# Changing a minibinder against an Agathobaculum plasmid mobilization protein

The target is a plasmid mobilization protein from Agathobaculum, possibly just one domain of it. The site lies mainly along two helices and the loop joining them. The binder is a 75-residue minibinder with two helices of its own.

Target sequence: MRTREYQVKFYLNRDELSLLKEKLAGSHLSMAEFFRRLLAGAEMKAVPLEVLRDIQKQVRGVGRNVNQIAKLAHISGNVPREALARLAAEQEKIEEQLERLM

Starting binder: MSKEEKEIIESLKEIKKILKEKLKVIKEAIKDPDVDAKELIKKLQKYKKKLDKALAILAKRKAKYFKKIEKEIKQ

Structure prediction before any mutation:
């Protein structure tokens, strides 16, 4: 037995079809999945698996930068402010990506 | 939204929260000439542990979501 048992058919005028095409292109979802999310009142946009992988890689990268900062601080005895500034900039880029996803 | 998708979003929100807290610590350290380097490193290492844990959870949730999609395609 199929997970979904019911089919819906309806007609759109030209303007409605154009709007649907535009929204599907921006969502990266199948038509069926897009419709189901509208019914559920979903507030979340689809998150492509490729984008999730990229975020995981970037977050792991800024985590590893702690070891670099620790090494610089140990050698100099001081807070390595230039390295911290670069790390802050990298984190801000990741936070912008997360904001657009949410 | 499916349960699996909600879980992934929850993980992304947690990662965003940890990054925000970490960024605040970094920016304050850049401005403050009296920051103790050893104490700063301890804080950053704590955030790295939190991020690693959140990333591990996200990886598990991503794998579960992928399995669900693969199952739906085969139907």
């Amino acid at each position: 037995m199929r997970t979904r048992e019911y089919q819906v058919k309806f007609y759109l005028n030209r303007d409605e079809l154009s709007l649907l095409k535009e929204k599907l292109a921006g969502s990266h979802l199948s038509m069926a999945e897009f419709f189901r999310r509208l019914l559920a009142g979903a507030e979340m946009k689809a998150v492509p698996l490729e984008v999730l992988r990229d975020i995981q890689k970037q977050v792991r990268g800024v985590g590893r930068n702690v070891n670099q900062i620790a090494k610089l601080a140990h050698i100099s005895g001081n807070v390595p402010r230039e390295a911290l500034a670069r790390l802050a900039a990298e984190q801000e880029k990741i936070e912008e990506q997360l904001e657009r996803l949410m | 939204m499916s349960k699996e998708e909600k879980e992934i979003i929850e993980s992304l929100k947690e990662i965003k929260k940890i990054l925000k807290e970490k960024l605040k610590v970094i920016k304050e350290a850049i401005k403050d000439p009296d920051v103790d380097a050893k104490e700063l490193i301890k804080k950053l290492q704590k955030y790295k542990k939190k991020l690693d844990k959140a990333l591990a959870i996200l990886a598990k949730r991503k794998a579960k979501y992928f399995k669900k999609i693969e199952k739906e395609i085969k139907q």

All structures and binding outcomes here are predicted, and none is measured. Each candidate changes the template, meaning the best binder so far, and is compared with it.

## Candidate 1: p.Ile30Leu

Q: Does p.Ile30Leu favour or disfavour predicted binding?

A: It does neither, and the template stays. Near the end of binder helix 1, leucine keeps isoleucine's backbone hydrogen bond to target Arg81 and its packing on Leu84 and Ala85. Added packing against Arg81 brings no evident benefit.

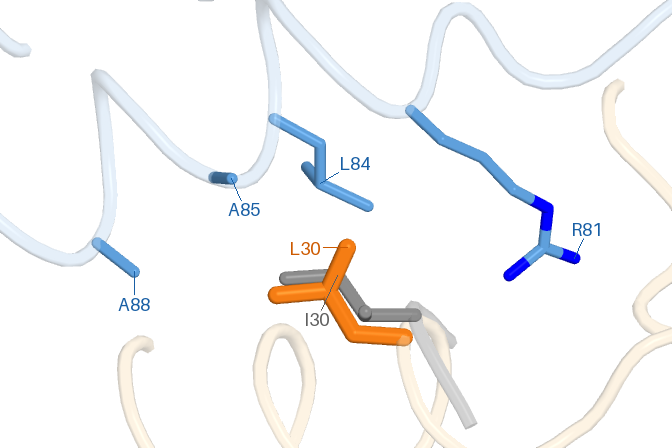
The p.Ile30Leu change beside target Arg81, Leu84, Ala85 and Ala88, with the old side chain gray, the new one orange and target residues blue. Only one of the repeated predictions is pictured each time, with dashes for its possible hydrogen bonds; some don't hold up in repeat predictions, and the text doesn't count them.

## Candidate 2: p.Ile26Phe + p.Leu44Trp + p.Tyr65Glu

Q: Is predicted binding tighter or looser after p.Ile26Phe + p.Leu44Trp + p.Tyr65Glu?

A: Much looser, so the changes are dropped. In the template, binder Ile26 rests on target Leu84 and Leu87, binder Leu44 meets target Val66, and binder Tyr65 has no lasting contact. The new aromatic rings may crowd the interface, but the candidate cannot be placed reliably, so the cause is uncertain.

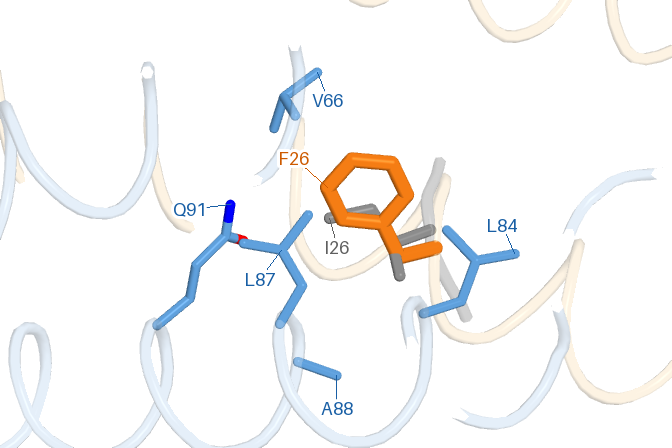
The p.Ile26Phe change with target Val66, Leu84, Leu87, Ala88 and Gln91.

## Candidate 3: p.Ile30Val

Q: Is p.Ile30Val expected to damage the interface?

A: Yes, binding likely suffers, and isoleucine stays. Valine still reaches target Leu84 but loses Ala85 and the backbone hydrogen bond to Arg81. It seems too short for this spot, and a new contact between binder Leu12 and target Val47 does not compensate.

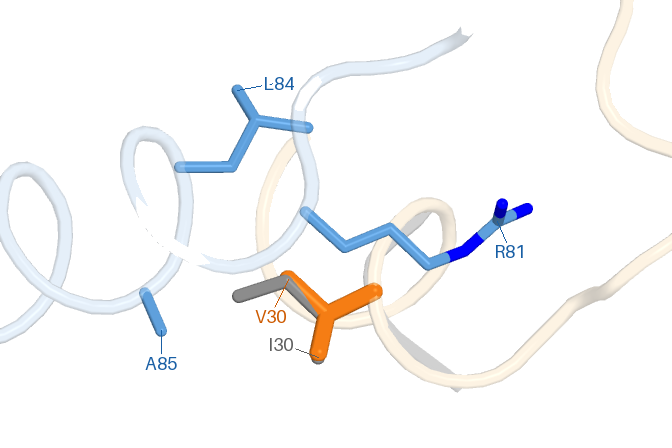
The p.Ile30Val change near target Arg81, Leu84 and Ala85, with the old binder laid onto the new pose.

## Candidate 4: p.Leu23Phe

Q: Does p.Leu23Phe improve predicted binding?

A: No, it is a regression and is set aside. In binder helix 1, Leu23 lies against target Ala88 and Glu92, whereas phenylalanine keeps only Ala88. Binder Lys27 also loses its salt bridge to target Glu92, suggesting that the rigid ring disturbs the local fit.

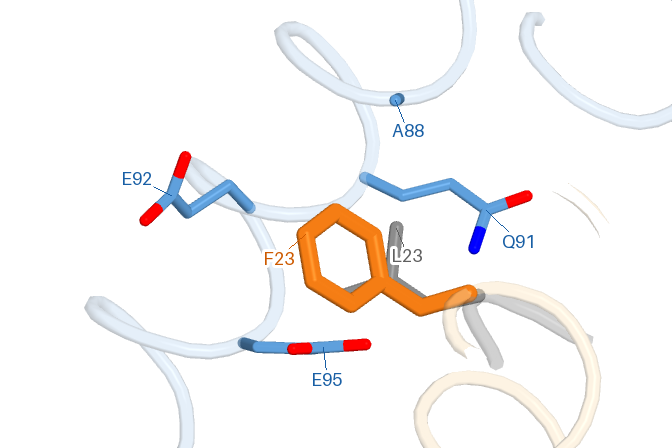
The p.Leu23Phe change with target Ala88, Gln91, Glu92 and Glu95.

## Candidate 5: p.Leu19Gly

Q: How does p.Leu19Gly bear on predicted binding?

A: It makes little difference, and leucine stays. Binder Leu19 packs against target Gln91, Ile94 and Glu95, with a backbone hydrogen bond to Gln91. Glycine only grazes Gln91 and Glu95. Some other packing also goes, but binder Lys20, Leu23 and Ile26 gain contacts with target Glu95, Gln91 and Ala88, respectively, which may offset the losses.

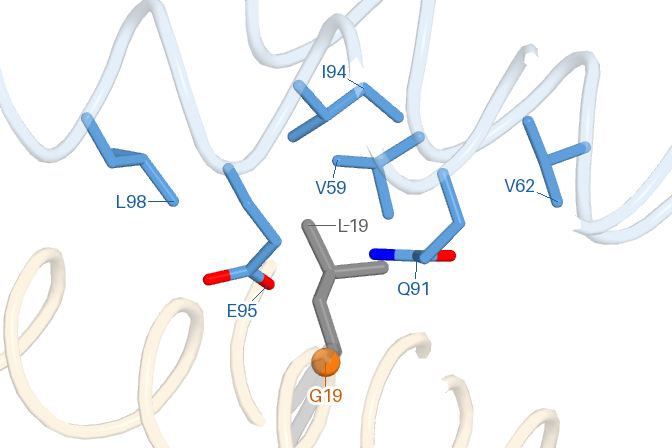
The p.Leu19Gly change with target Val59, Val62, Gln91, Ile94, Glu95 and Leu98.

## Candidate 6: p.Ile9Leu + p.Leu40Tyr + p.Leu55Thr

Q: Does p.Ile9Leu + p.Leu40Tyr + p.Leu55Thr tighten or loosen predicted binding?

A: It loosens it greatly and is discarded. Binder position 9 loses a faint touch on target Val47, while binder Tyr40 keeps leucine's contacts with target Val79 and Leu84. In binder helix 2, Leu55 covers target Gln56, Val59 and Arg60, but the shorter, more polar threonine only brushes Gln56 and Val59. That loss is a plausible cause, though it is not tested alone.

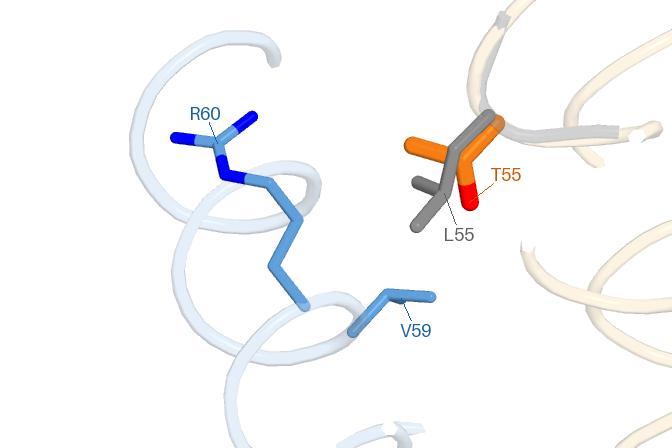
The p.Leu55Thr change near target Val59 and Arg60, with the old binder laid onto the new pose.

## Candidate 7: p.Ile9Met + p.Ala37Pro + p.Phe66Ile

Q: Is the modelled interface harmed by p.Ile9Met + p.Ala37Pro + p.Phe66Ile?

A: No, binding likely benefits, and this becomes the template. Binder Met9 packs on target Met102, where isoleucine merely skims Val47. At the start of binder helix 2, a place that often suits proline, Pro37 adds target Asn78 to alanine's contact with Val79. Binder Ile66 holds target Leu49 as phenylalanine does, and binder Glu5 gains target Ala46. No single change can take the credit.

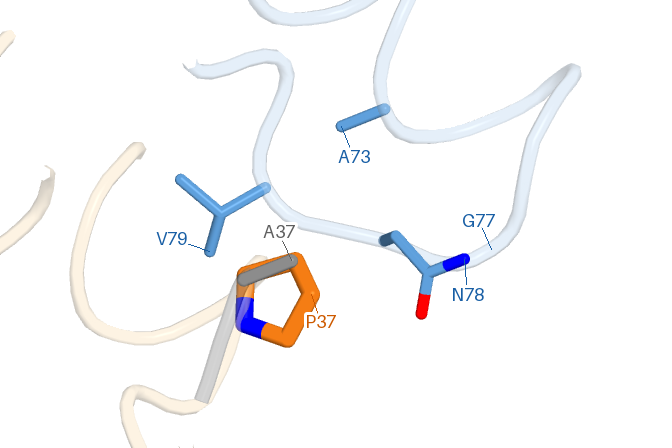
The p.Ala37Pro change with target Ala73, Gly77, Asn78 and Val79.

## Candidate 8: p.Leu12Phe + p.Leu23Lys + p.Ile30Met

Q: Is p.Leu12Phe + p.Leu23Lys + p.Ile30Met a predicted improvement?

A: No, it is a large regression, and the template stands. Binder Phe12 extends leucine's contacts with target Leu52 and Leu98 to Val47, Ile55, Leu101 and Met102, but binder Ile8 loses target Leu52 and binder Lys16 loses target Leu98. The ring may be displacing its neighbours. Binder Lys23 trades packing on target Ala88 and Glu92 for a salt bridge to Glu95, while binder Met30 preserves isoleucine's contacts.

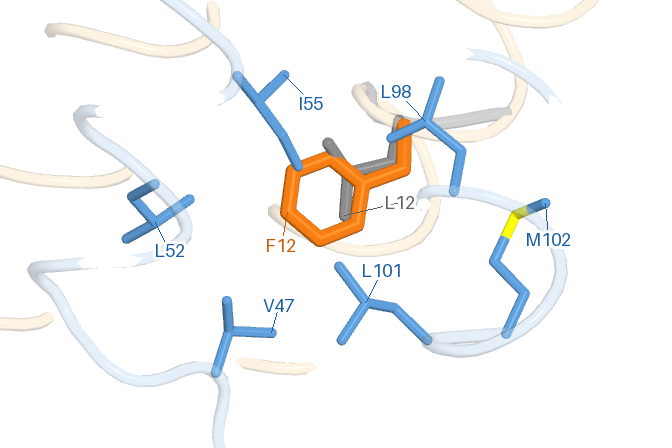
The p.Leu12Phe change among target Val47, Leu52, Ile55, Leu98, Leu101 and Met102, with the old binder laid onto the new pose.

## Candidate 9: p.Leu12Phe + p.Ile30Lys + p.Leu40Met

Q: Is p.Leu12Phe + p.Ile30Lys + p.Leu40Met computed to favour or disfavour binding?

A: It strongly disfavours binding and is dropped. Binder Lys30 and Met40 keep their predecessors' contacts. Binder Phe12 again spreads across the hydrophobic patch, and binder Lys16 again loses target Leu98. Packing on target Ala46 and Glu92 also goes. Phenylalanine is the shared suspect in both candidates, though neither isolates it.

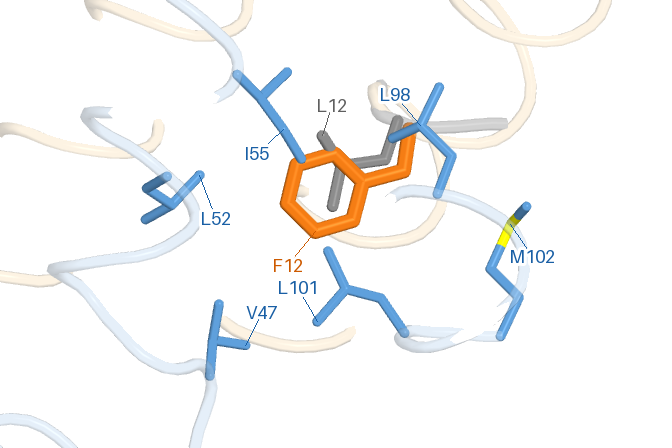
The p.Leu12Phe change with target Val47, Leu52, Ile55, Leu98, Leu101 and Met102, the old binder laid onto the new pose.

## Candidate 10: p.Ile30Leu

Q: On the current template, is modelled binding tighter or looser with p.Ile30Leu?

A: Neither, really, so isoleucine remains. Leucine again keeps the contacts with target Arg81, Leu84 and Ala85 and adds packing on Arg81, while binder Ile26 gains target Ala88. The two equally sized side chains appear interchangeable here.

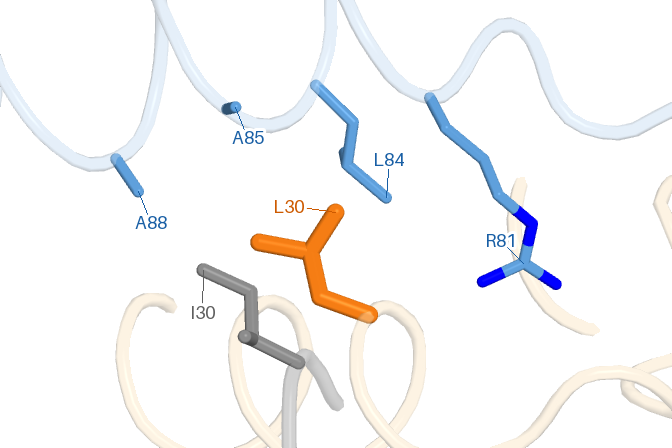
The p.Ile30Leu change with target Arg81, Leu84, Ala85 and Ala88.

## Candidate 11: p.Ile8Leu + p.Leu12Asn + p.Ile41Leu

Q: Would p.Ile8Leu + p.Leu12Asn + p.Ile41Leu be expected to damage binding?

A: Yes, binding likely suffers badly, and nothing is kept. In the template, binder Ile8 meets target Val47 and Leu52, binder Leu12 meets target Leu52 and Leu98, and binder Ile41 meets target Ile69 and Ala70. No dependable arrangement emerges for the candidate. Polar asparagine among leucines is the likeliest problem, but the other changes could contribute.

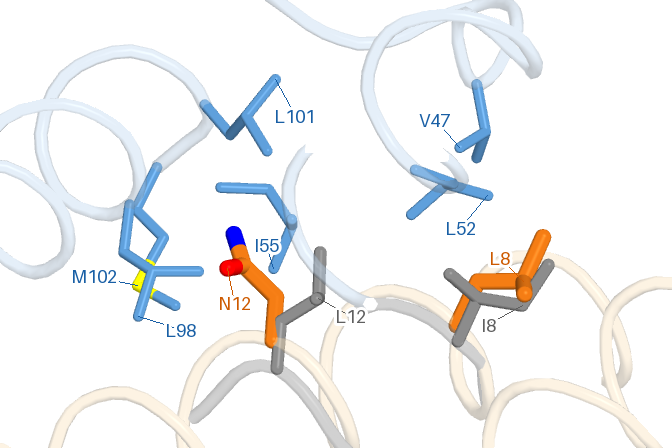
The p.Leu12Asn and p.Ile8Leu changes near target Val47, Leu52, Ile55, Leu98, Leu101 and Met102, with the candidate laid onto the earlier design's pose.

## Candidate 12: p.Lys16Leu

Q: Does p.Lys16Leu represent an improvement in predicted binding?

A: Yes, and it becomes the template. In binder helix 1, Lys16 packs on target Leu98 and Met102 and forms a salt bridge with Glu99. Leucine packs against all of these and Glu95, while binder Lys20 takes over the bridge. Better hydrophobic cover with the charge pair preserved probably outweighs lost packing on target Ala46 and Ile94.

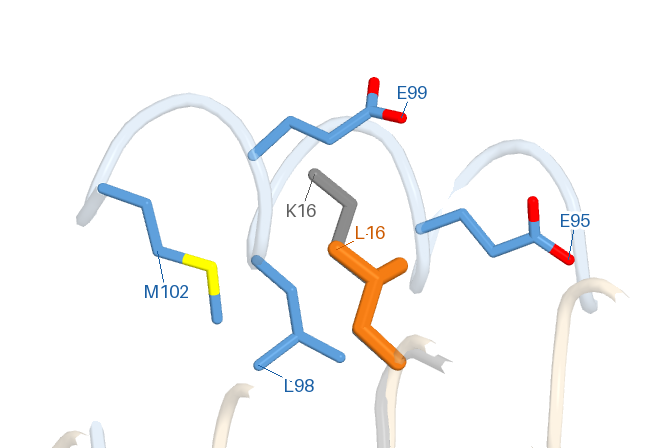
The p.Lys16Leu change beside target Glu95, Leu98, Glu99 and Met102, with the old binder laid onto the new pose.

## Candidate 13: p.Lys27Glu + p.Gln45Met + p.Ile69Arg

Q: What does p.Lys27Glu + p.Gln45Met + p.Ile69Arg do to predicted binding?

A: It neither helps nor hurts, so the template stays. Binder Glu27 replaces a salt bridge to target Glu92 with a like-charge encounter. Binder Met45 packs on target Val66, which glutamine only grazes, and binder Arg69 brushes target Leu49, where isoleucine has no stable contact. Added packing may balance the repulsion, or the bridge may matter little.

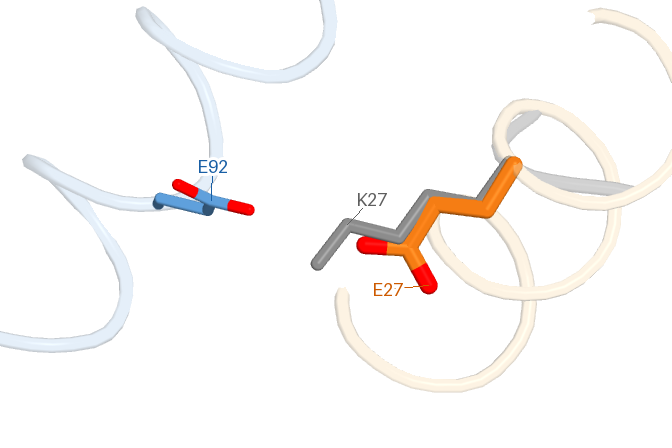
The p.Lys27Glu change beside target Glu92.

## Candidate 14: p.Leu44Ile + p.Leu55Gln + p.Leu58Met

Q: Tighter or looser predicted binding after p.Leu44Ile + p.Leu55Gln + p.Leu58Met?

A: Looser, and these helix 2 changes are dropped. Binder Ile44 keeps target Val66, and binder Met58 adds target Leu52 to Gln56. Binder Gln55 retains target Val59 and hydrogen-bonds to the Gln56 backbone, but gives up packing on Gln56 and Arg60. Binder Lys22 also loses its hydrogen bond to target Gln91. As with threonine, a polar residue at 55 may be a poor substitute for leucine.

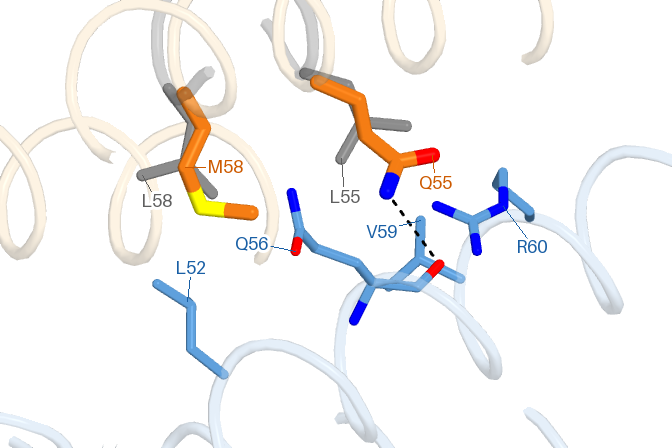
The p.Leu55Gln and p.Leu58Met changes with target Leu52, Gln56, Val59 and Arg60.

## Candidate 15: p.Leu16Lys + p.Leu19Phe + p.Lys27Arg

Q: Does p.Leu16Lys + p.Leu19Phe + p.Lys27Arg hurt the modelled interface?

A: Yes, binding likely suffers greatly, and the template holds. Binder Lys16 reclaims the bridge to target Glu99 from binder Lys20 but loses packing on target Glu95 and Leu98. Binder Arg27 keeps the bridge to target Glu92. Binder Phe19 reaches target Val59 and Ile94 but loses Glu95 and the hydrogen bond to Gln91, while binder Ile15 loses target Val59. Crowding by the ring may compound the cost of restoring lysine.

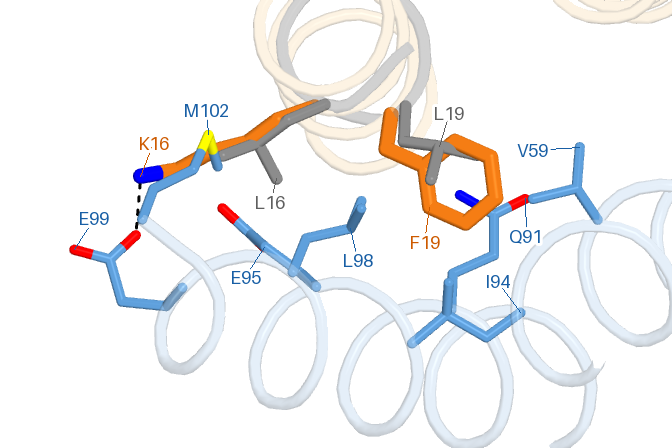
The p.Leu19Phe and p.Leu16Lys changes with target Val59, Gln91, Ile94, Glu95, Leu98, Glu99 and Met102.

## Candidate 16: p.Lys22Gln

Q: Is predicted binding improved by p.Lys22Gln?

A: Yes, and the change is kept. In binder helix 1, Lys22 hydrogen-bonds to target Gln91 and the Val62 backbone, whereas glutamine only lightly touches Val62, Val66 and Gln91. Binder Leu19 regains target Ile94, binder Lys48 gains target Asn67, and binder Leu23 loses target Glu92. These contacts do not clearly explain the gain, though removing a charge beside valines may help.

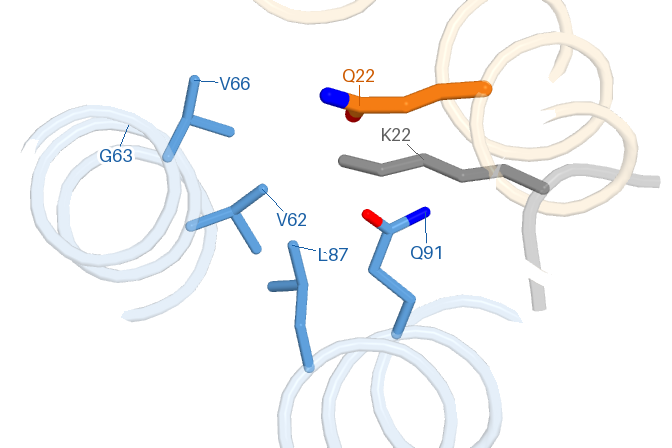
The p.Lys22Gln change with target Val62, Gly63, Val66, Leu87 and Gln91.

## The resulting binder

The best design is candidate 16, carrying p.Ile9Met + p.Lys16Leu + p.Lys22Gln + p.Ala37Pro + p.Phe66Ile. Its predicted binding is far better than the starting binder's, and its interface is modelled with confidence.

Final sequence: MSKEEKEIMESLKEILKILKEQLKVIKEAIKDPDVDPKELIKKLQKYKKKLDKALAILAKRKAKYIKKIEKEIKQ

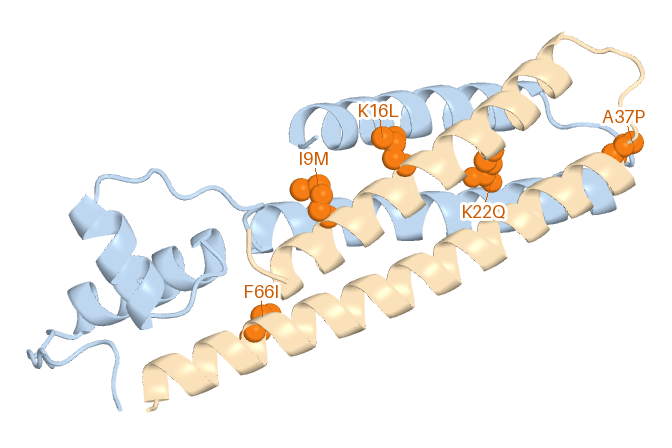
The whole final complex, with the target pale blue, the binder pale orange and side chains that differ from the start as orange spheres.

## What this target wants

The predictions favour medium-sized aliphatic side chains along both binder helices. In helix 1, Leu12 and Leu16 cover the patch around target Leu98, while Leu23, Ile26 and Ile30 follow target Leu84 to Ala88. Position 30 accepts leucine but not the shorter valine, and position 19 tolerates glycine. In helix 2, Leu40, Ile41, Leu44 and Leu55 run from target Val79 back to Gln56.

Among polar residues, the predictions favour glutamine over lysine at binder position 22. Binder Lys20 and Lys27 pair with target Glu99 and Glu92, although the latter pair appears dispensable alongside other changes.

The models argue against phenylalanine at binder position 23. Less certainly, because these changes come only in combinations, they discourage aromatics at 12, 19, 26, 40 and 44, and polar residues at 12 and 55.